Biochemist: The target is a restriction endonuclease from Clostridia, possibly a single domain of it: MEEIRRVERAICALRTGPGQTEMQLHAQVARALAEAGLEAEHEANLGGGRRIDFLCGGVGVEVKRGKPVRGALLRQLARYAQSDAIRGIVLVVERSAHLPATVGGKPVRVVSLNRQWGISLP

The starting binder is a nanobody: QVQLQESGGGLVQAGGSLRLSCTTSGLTTGRIMDSWFRQAPGEEREFVGAIFWSGSKSDYADSVKGRFTISRDNAKNTFYLQMNSLKTEDTAVYYCAAFTLFVRGAAEPYEYWGQGTQVTVSS

Structure prediction before any mutation:
Amino acid sequence: MEEIRRVERAICALRTGPGQTEMQLHAQVARALAEAGLEAEHEANLGGGRRIDFLCGGVGVEVKRGKPVRGALLRQLARYAQSDAIRGIVLVVERSAHLPATVGGKPVRVVSLNRQWGISLP
Amino acid sequence: QVQLQESGGGLVQAGGSLRLSCTTSGLTTGRIMDSWFRQAPGEEREFVGAIFWSGSKSDYADSVKGRFTISRDNAKNTFYLQMNSLKTEDTAVYYCAAFTLFVRGAAEPYEYWGQGTQVTVSS
């Protein structure tokens, strides 16, 4: 519980502009985790051929550019949640995504980058 | 202790090719991606391209997509930028960079930069 909020807060401190590539966002997420003193693994292997963008303790971090299709996103997060390495997931998106508070019985938090740019989309 | 050193810059005719090299040393933990940036006079530094340390993905700025390719030779601790079909607009100082994750117990930077190498494309 506290570990997912610590990761969420670290990522919420990001100051990005629009037009970043996915790889630039990965560098910025890595920097945000590092500035918060959080160790992580990049492209972490969760078994079964699954990789999540970052694994920070028991918190998985997935970065999605654009507007992902909600059903496919939920299925992807559910597959991550099957791993015993995952206790919670932070999803980093450019635009708002409305997800349930849990997926596969594990907490999910969403950080919306466009809201950090001062643009609010309900 | 961590060092990145570019080489391979120079003068080239438009339409030509160059390959830049970035030799790395002292990068032993937490490395996540290798990248190239460039800066033309009076402009901000801009992203050129990057490759994940795993090799799983690469991506490039739209202005160079299809013309530039990043590759890596881990045995030589070197990554490259192959630049083809060069244009005068590609004239800039090119920087290599490496990005890492936090390593507990070390007060290390998490981004490392080379000094830059000049690429000049003449018409």
């Amino acid at each position: 519980m506290e570990e997912i909020r610590r990761v969420e807060r670290a990522i919420c401190a990001l100051r990005t502009g629009p037009g970043q590539t996915e790889m630039q966002l990965h560098a910025q997420v890595a920097r945000a985790l590092a500035e918060a003193g959080l160790e992580a693994e990049h492209e972490a292997n969760l078994g079964g051929g699954r990789r999540i963008d970052f694994l920070c303790g028991g918190v998985g971090v997935e970065v999605k550019r654009g507007k992902p299709v909600r059903g496919a996103l939920l299925r992807q997060l559910a597959r991550y949640a099957q791993s015993d390495a995952i206790r919670g997931i932070v999803l980093v998106v450019e635009r708002s995504a409305h997800l349930p508070a849990t997926v596969g019985g594990k907490p999910v938090r969403v950080v919306s980058l466009n809201r950090q740019w001062g643009i609010s989309l309900p | 202790q961590v060092q990145l050193q570019e080489s391979g810059g120079g003068l080239v005719q438009a339409g030509g090719s160059l390959r830049l090299s970035c030799t790395t040393s002292g990068l032993t933990t937490g490395r996540i991606m290798d990248s190239w940036f460039r800066q033309a006079p009076g402009e901000e530094r801009e992203f050129v391209g990057a490759i994940f340390w795993s090799g799983s993905k690469s991506d490039y700025a739209d202005s160079v997509k299809g013309r530039f390719t990043i590759s890596r030779d881990n045995a030589k601790n070197t990554f490259y930028l192959q630049m083809n079909s060069l244009k005068t607009e590609d004239t800039a100082v090119y920087y290599c960079a490496a990005f890492t994750l936090f390593v507990r117990g070390a007060a290390e930077p998490y981004e490392y930069w080379g000094q830059g190498t000049q690429v000049t494309v003449s018409s």

Where do they meet?

Structural biologist: Every structure and binding verdict here comes from computation rather than experiment. Numbering runs sequentially along each chain. The site covers the target's helix from E22 to A34 and its loop from G37 to E43. The binder's CDR2 sits by target M23 and E43, CDR1 by H26 and H42, and CDR3 along the later helix turns and the loop.

Biochemist: Rank F52V/S54A/D59P against the starting design: which binds more strongly?

Structural biologist: The starting design is predicted to, by far. In CDR2, F52 lies against target M23, H26, H42 and E43, S54 hydrogen-bonds to E43, and D59 touches M23. The variant cannot be placed reliably, and no single replacement can be blamed.

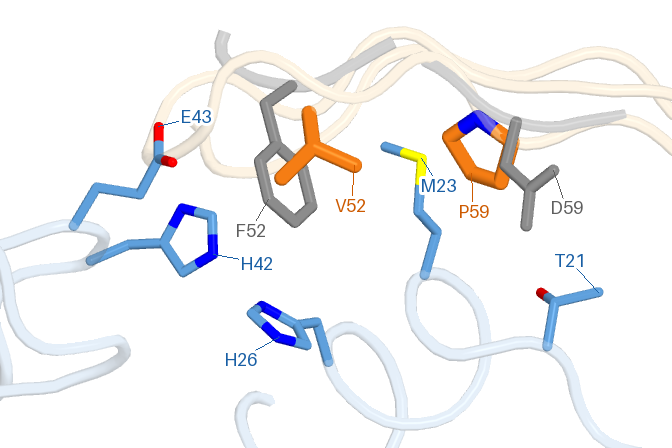
F52V and D59P are overlaid on the earlier pose near target M23, H26 and E43, with old side chains gray, new ones orange and target residues blue. In every panel, a dashed line is a polar contact in that particular model; the discussion ignores those that don't recur across predictions.

Biochemist: Summarise the binding consequence of L101M.

Structural biologist: Essentially unaltered predicted binding, so leucine stays. Methionine keeps this CDR3 position against target A30, A40, H42 and F54. It gives up E41, and binder F102 leaves target L38, apparently at little cost.

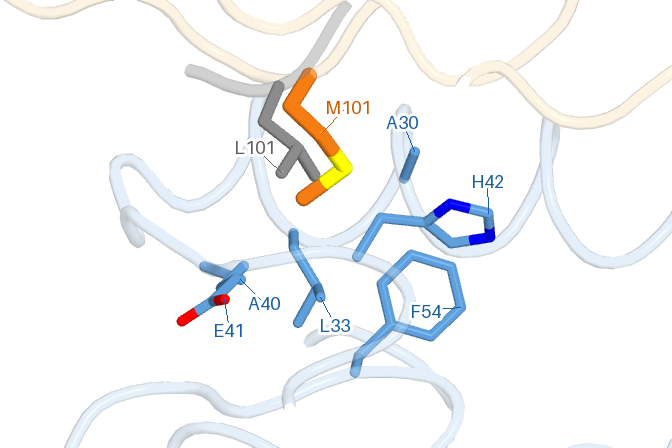
L101M is shown with target A30, A40, H42 and F54.

Biochemist: Does F52S do anything to binding?

Structural biologist: Yes, it strengthens predicted binding and gives a new running best. The ring's broad contact is exchanged for a hydrogen bond to target E43, while binder D59 gains hydrogen bonds to target T21 and the E22 backbone. The smaller side chain may let CDR2 settle closer.

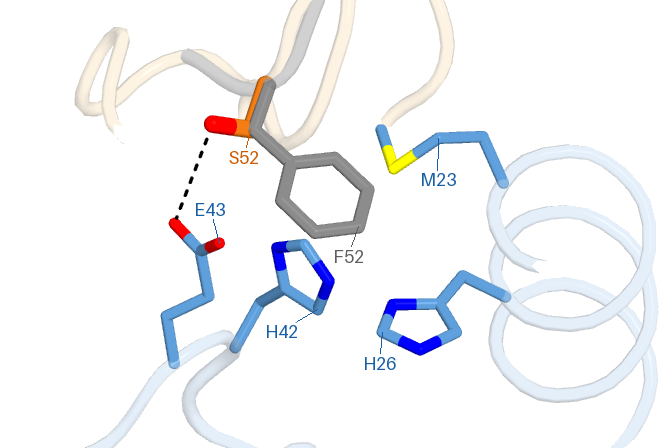
F52S is shown with target M23, H26, H42 and E43.

Biochemist: Is the binder improved by D59N/Y110K?

Structural biologist: It appears not; predicted binding is far worse, with no dependable pose. Binder D59 hydrogen-bonds to target T21 and the backbone of E22 and M23, at the start of a helix, where negative charge is generally welcome. Asparagine removes that charge. But CDR3 also loses Y110, which rests on target R31 and A34 and bonds to E35, so either replacement could be responsible.

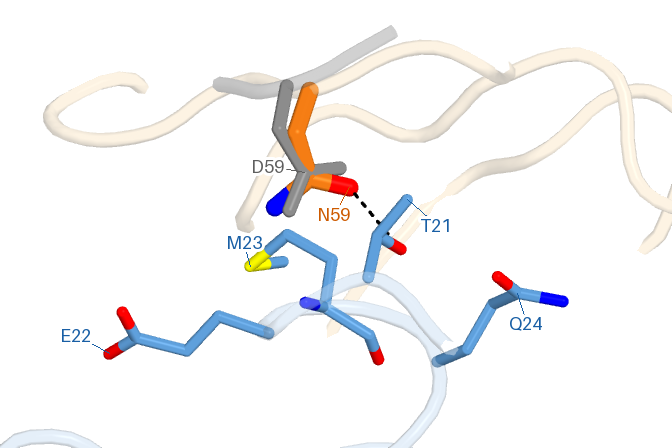
D59N is shown with target T21, E22, M23 and Q24.

Biochemist: Say what D59F alone does to the interaction.

Structural biologist: It loosens it drastically in the prediction, leaving the pose uncertain. This step isolates binder position 59. Phenylalanine is bulkier and cannot make aspartate's hydrogen bonds to the start of the target helix, which probably explains the loss.

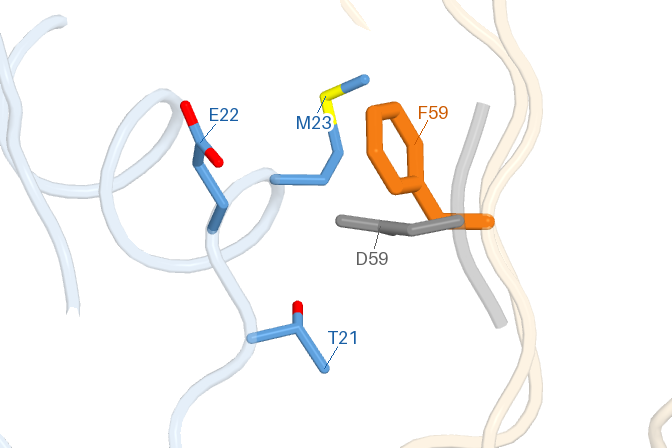
D59F is shown with target T21, E22 and M23.

Biochemist: Rank A107P against the running best.

Structural biologist: The variant is predicted to bind more strongly and is carried forward. Neither residue holds a lasting contact with the target at this step, so contacts don't explain the gain. Proline might stiffen CDR3 in a useful shape.

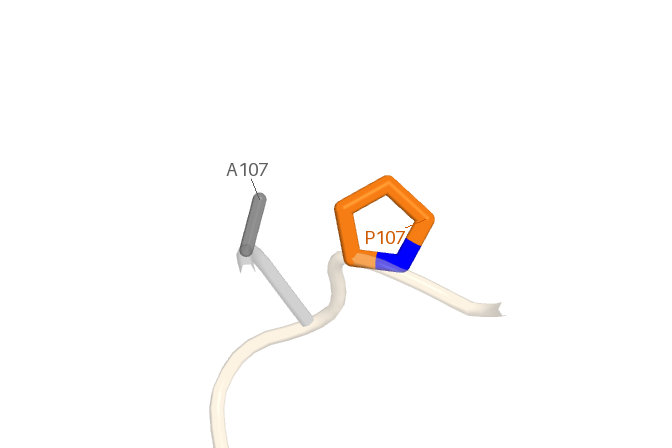
A107P is shown with no target residue near enough to draw.

Biochemist: What is the consequence of M33I/V103T?

Structural biologist: Enhanced predicted binding, and both are kept. In CDR1, I33 meets target M23, H26 and A27 as methionine does, and binder position 103 only grazes target E39 either way. Binder K57 gains contact with M23. The less flexible isoleucine may suit the helix face, but the two replacements aren't separated.

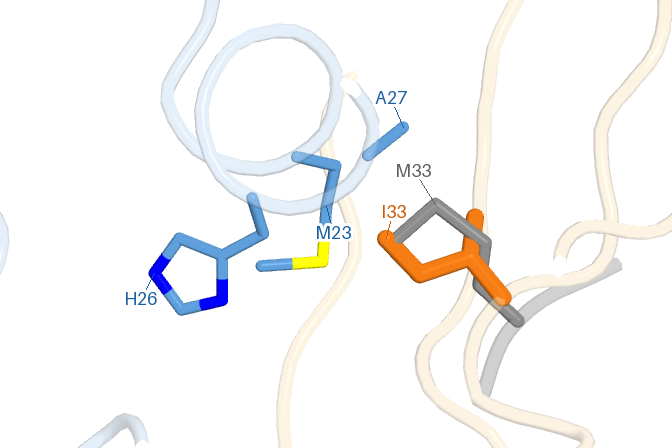
M33I is shown with target M23, H26 and A27.

Biochemist: Does R31I/S52M/T100V affect binding at all?

Structural biologist: Yes, predicted binding weakens greatly, and no trustworthy pose emerges. Beforehand, the binder's R31 has no stable contact and its T100 just brushes target A30. That makes S52M, which removes the hydroxyl bonded to target E43, the natural suspect, though an unproven one.

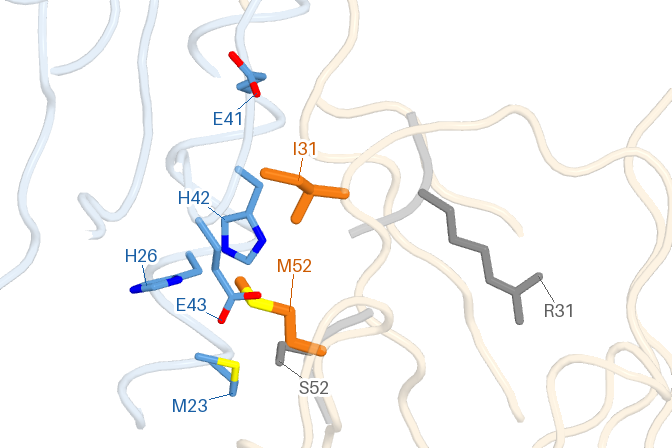
S52M and R31I are overlaid on the earlier pose near target M23, H26, H42 and E43.

Biochemist: Does T28I/F99L/P109V improve the binder?

Structural biologist: The prediction says so, and all three join the running best. Binder position 28 stays off the target, L99 retains the contact with target A27, and V109 newly reaches A30 and R31. Binder P107 gains target A34 and G37, and S54 adds a backbone hydrogen bond to E43. Meanwhile binder I33 loses target M23, and L101 loses A30 and E41. CDR3 seems to reseat, though no one replacement can take credit.

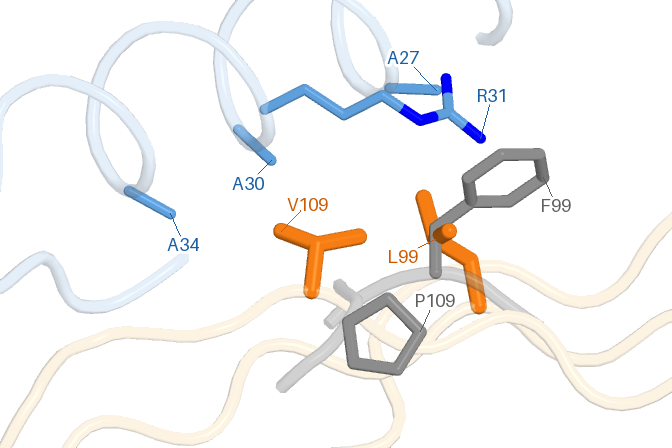
F99L and P109V are shown with target A27, A30, R31 and A34.

Biochemist: What does A50I/D59W/P107H do to the interaction?

Structural biologist: It loosens the modelled interaction severely, with no convincing placement. Binder A50 sits against target M23, D59 bonds to the helix start, and P107 nestles against A34 and G37 through E39. All three grow, so crowding is plausible, but losing aspartate could be enough.

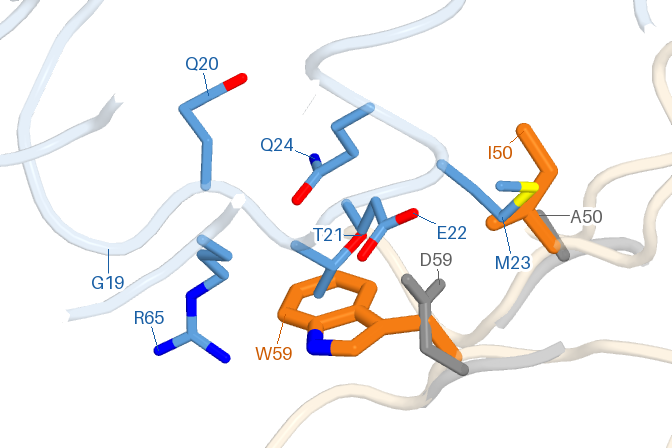
D59W and A50I are overlaid on the earlier pose near target T21, E22, M23 and Q24.

Biochemist: Which binds more strongly, F102S/A106R/V109A or the running best?

Structural biologist: The variant is computed to be stronger, and it takes over. Binder F102 has by now lost its original contacts, and positions 102 and 106 engage nothing consistently before or after. A109 keeps target R31 but releases A30, which binder L101 regains. That small rearrangement doesn't clearly explain the gain.

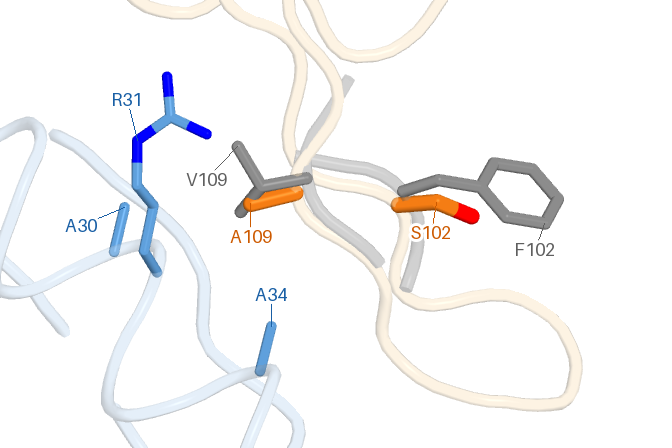
V109A and F102S are shown with target A30, R31 and A34.

Biochemist: Summarise the effect of G105N.

Structural biologist: Predicted binding is about the same, so glycine remains. It only skims target E39, and asparagine finds no regular partner, suggesting this CDR3 position contributes little directly.

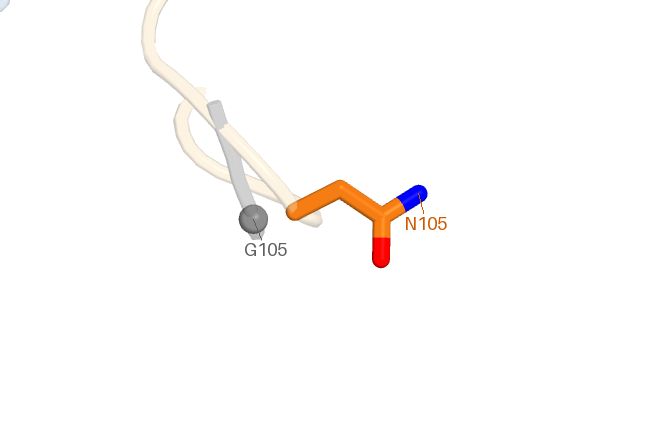
G105N is shown with no target residue within drawing range.

Biochemist: Does W53N/S54R do anything to binding?

Structural biologist: Not really; it's predicted to be neutral and isn't adopted. Binder position 53 hardly meets target E43 either way. R54 trades serine's side-chain hydrogen bonds to target E43 and R51 for a salt bridge with E41, and has backbone hydrogen bonds with both former partners. Binder G55 gains a bond to E43 while S56 loses one, so the changes may cancel.

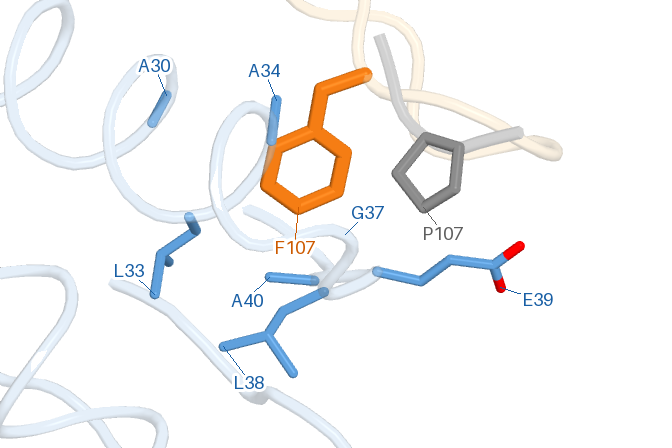
P107F, from the separate variant A50Y/K57R/P107F, is shown with target A34, G37, L38 and E39.



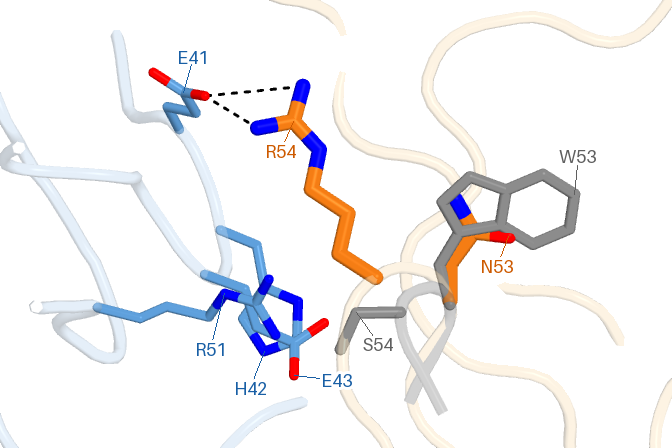
S54R and W53N are shown with target E41, H42, E43 and R51.

Biochemist: Just before that step comes A50Y/K57R/P107F, made on the same running best. Is the binder improved by it?

Structural biologist: It appears not; predicted binding is far worse, and the pose is unresolved. Aromatic rings replace compact binder residues facing target M23 and the A34 to E39 stretch, where they may not fit. Arginine keeps the charge of binder K57 but could disturb its salt bridges with target E22 and D53. The causes can't be separated.

Biochemist: Say what I32L does to the interaction.

Structural biologist: It is predicted to loosen it, so isoleucine stays. Both residues touch target H42 from CDR1, but with leucine, binder L101 loses target A30. The different branching may disturb how the two binder loops fit together.

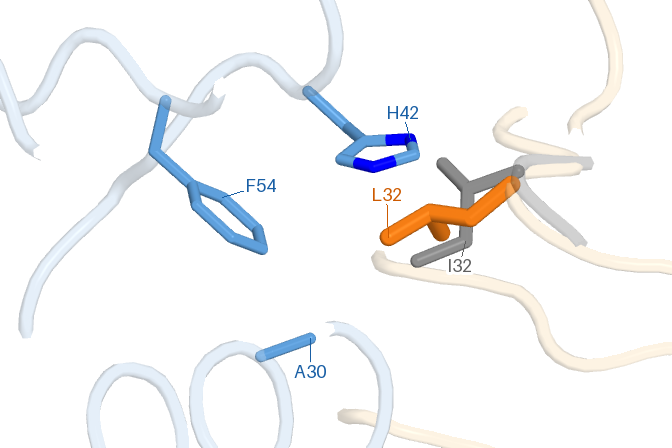
I32L is shown with target A30, H42 and F54.

Biochemist: Rank S56I against the running best.

Structural biologist: They look equivalent in the prediction, and serine is retained. Isoleucine gives up the hydrogen bond to target E43 and leans on R51, which loses its bond to binder S54. The new packing may offset the lost polar contacts.

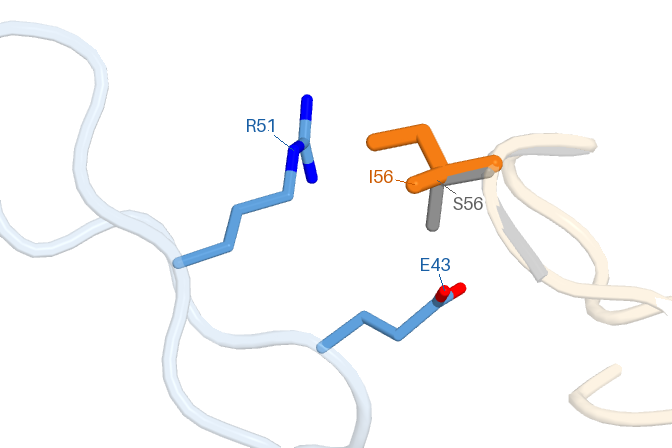
S56I is shown with target E43 and R51.

Biochemist: What is the binding consequence of L99I?

Structural biologist: Greatly reduced predicted binding. Both isomers contact target A27, so the contacts don't account for it. Phenylalanine and leucine are both accommodated at this CDR3 position, so perhaps branching right beside the backbone fits poorly.

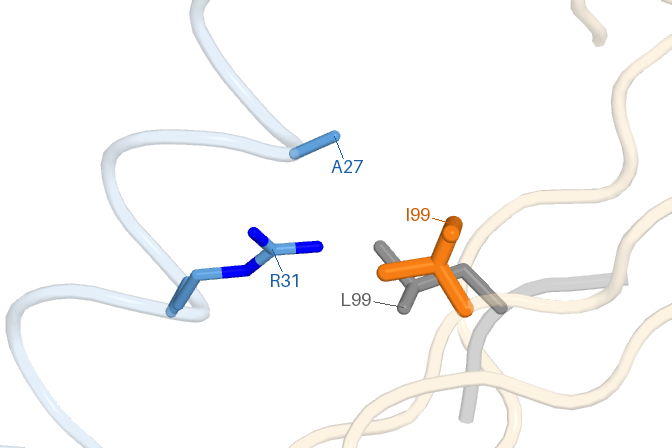
L99I is shown with target A27 and R31.

Biochemist: Does D59E/L99G change binding?

Structural biologist: Yes, it sharply weakens predicted binding, and the binder finds no settled position. Glutamate keeps the charge but may be too long for aspartate's bonds to target T21, E22 and M23. Glycine removes the side chain resting on target A27. Either could matter.

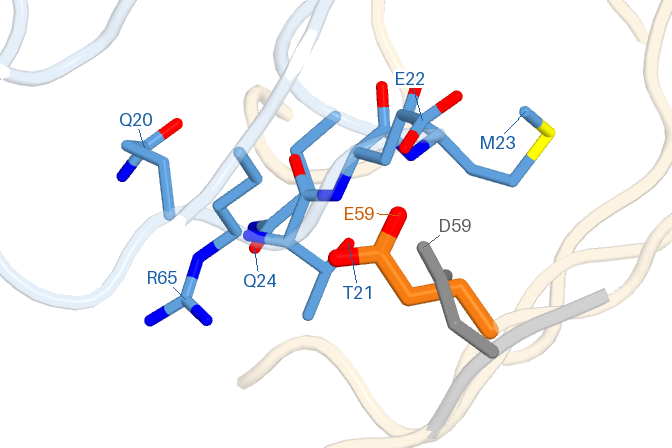
D59E is shown with target T21, E22, M23 and Q24.

Biochemist: Which design is best overall?

Structural biologist: The one carrying T28I/M33I/F52S/F99L/F102S/V103T/A106R/A107P/P109A. It is predicted to bind far better than the start, with a confidently modelled interface: QVQLQESGGGLVQAGGSLRLSCTTSGLITGRIIDSWFRQAPGEEREFVGAISWSGSKSDYADSVKGRFTISRDNAKNTFYLQMNSLKTEDTAVYYCAALTLSTRGRPEAYEYWGQGTQVTVSS

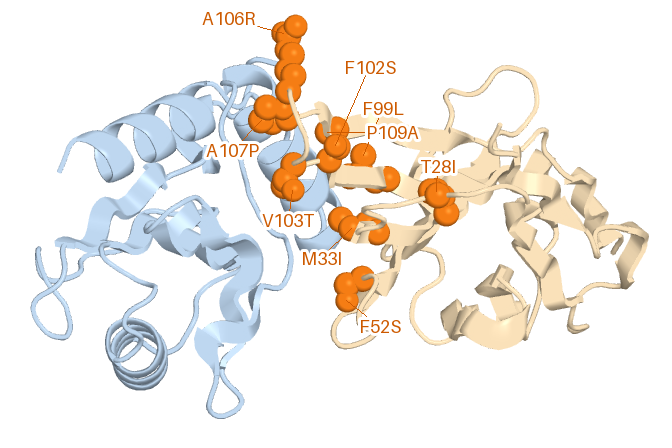
The whole final complex shows the target in pale blue and the binder in pale orange, with side chains that differ from the start as orange spheres.

Biochemist: What does this target want from a binder?

Structural biologist: The predictions favor aspartate at binder position 59, bonded to the start of the target helix. Every variant replacing it fares far worse, although only D59F does so alone. Nearby, binder F47 covers target T21 and Q24, A50 meets M23, and K57 pairs with E22 and D53. Facing target E43, serine is preferred to phenylalanine at binder position 52, while 54 and 56 are more forgiving.

Elsewhere they favor nonpolar side chains of particular shapes: binder I32 on target H42, I33 and L99 on A27, L101 or methionine on A30 and A40, and P107 where the helix gives way to the loop. Binder A109 and the acidic E111 meet target R31. They argue against swapping leucine and isoleucine at binder positions 32 and 99 and, less certainly because those replacements come in combinations, against bulky residues at 50 and 107.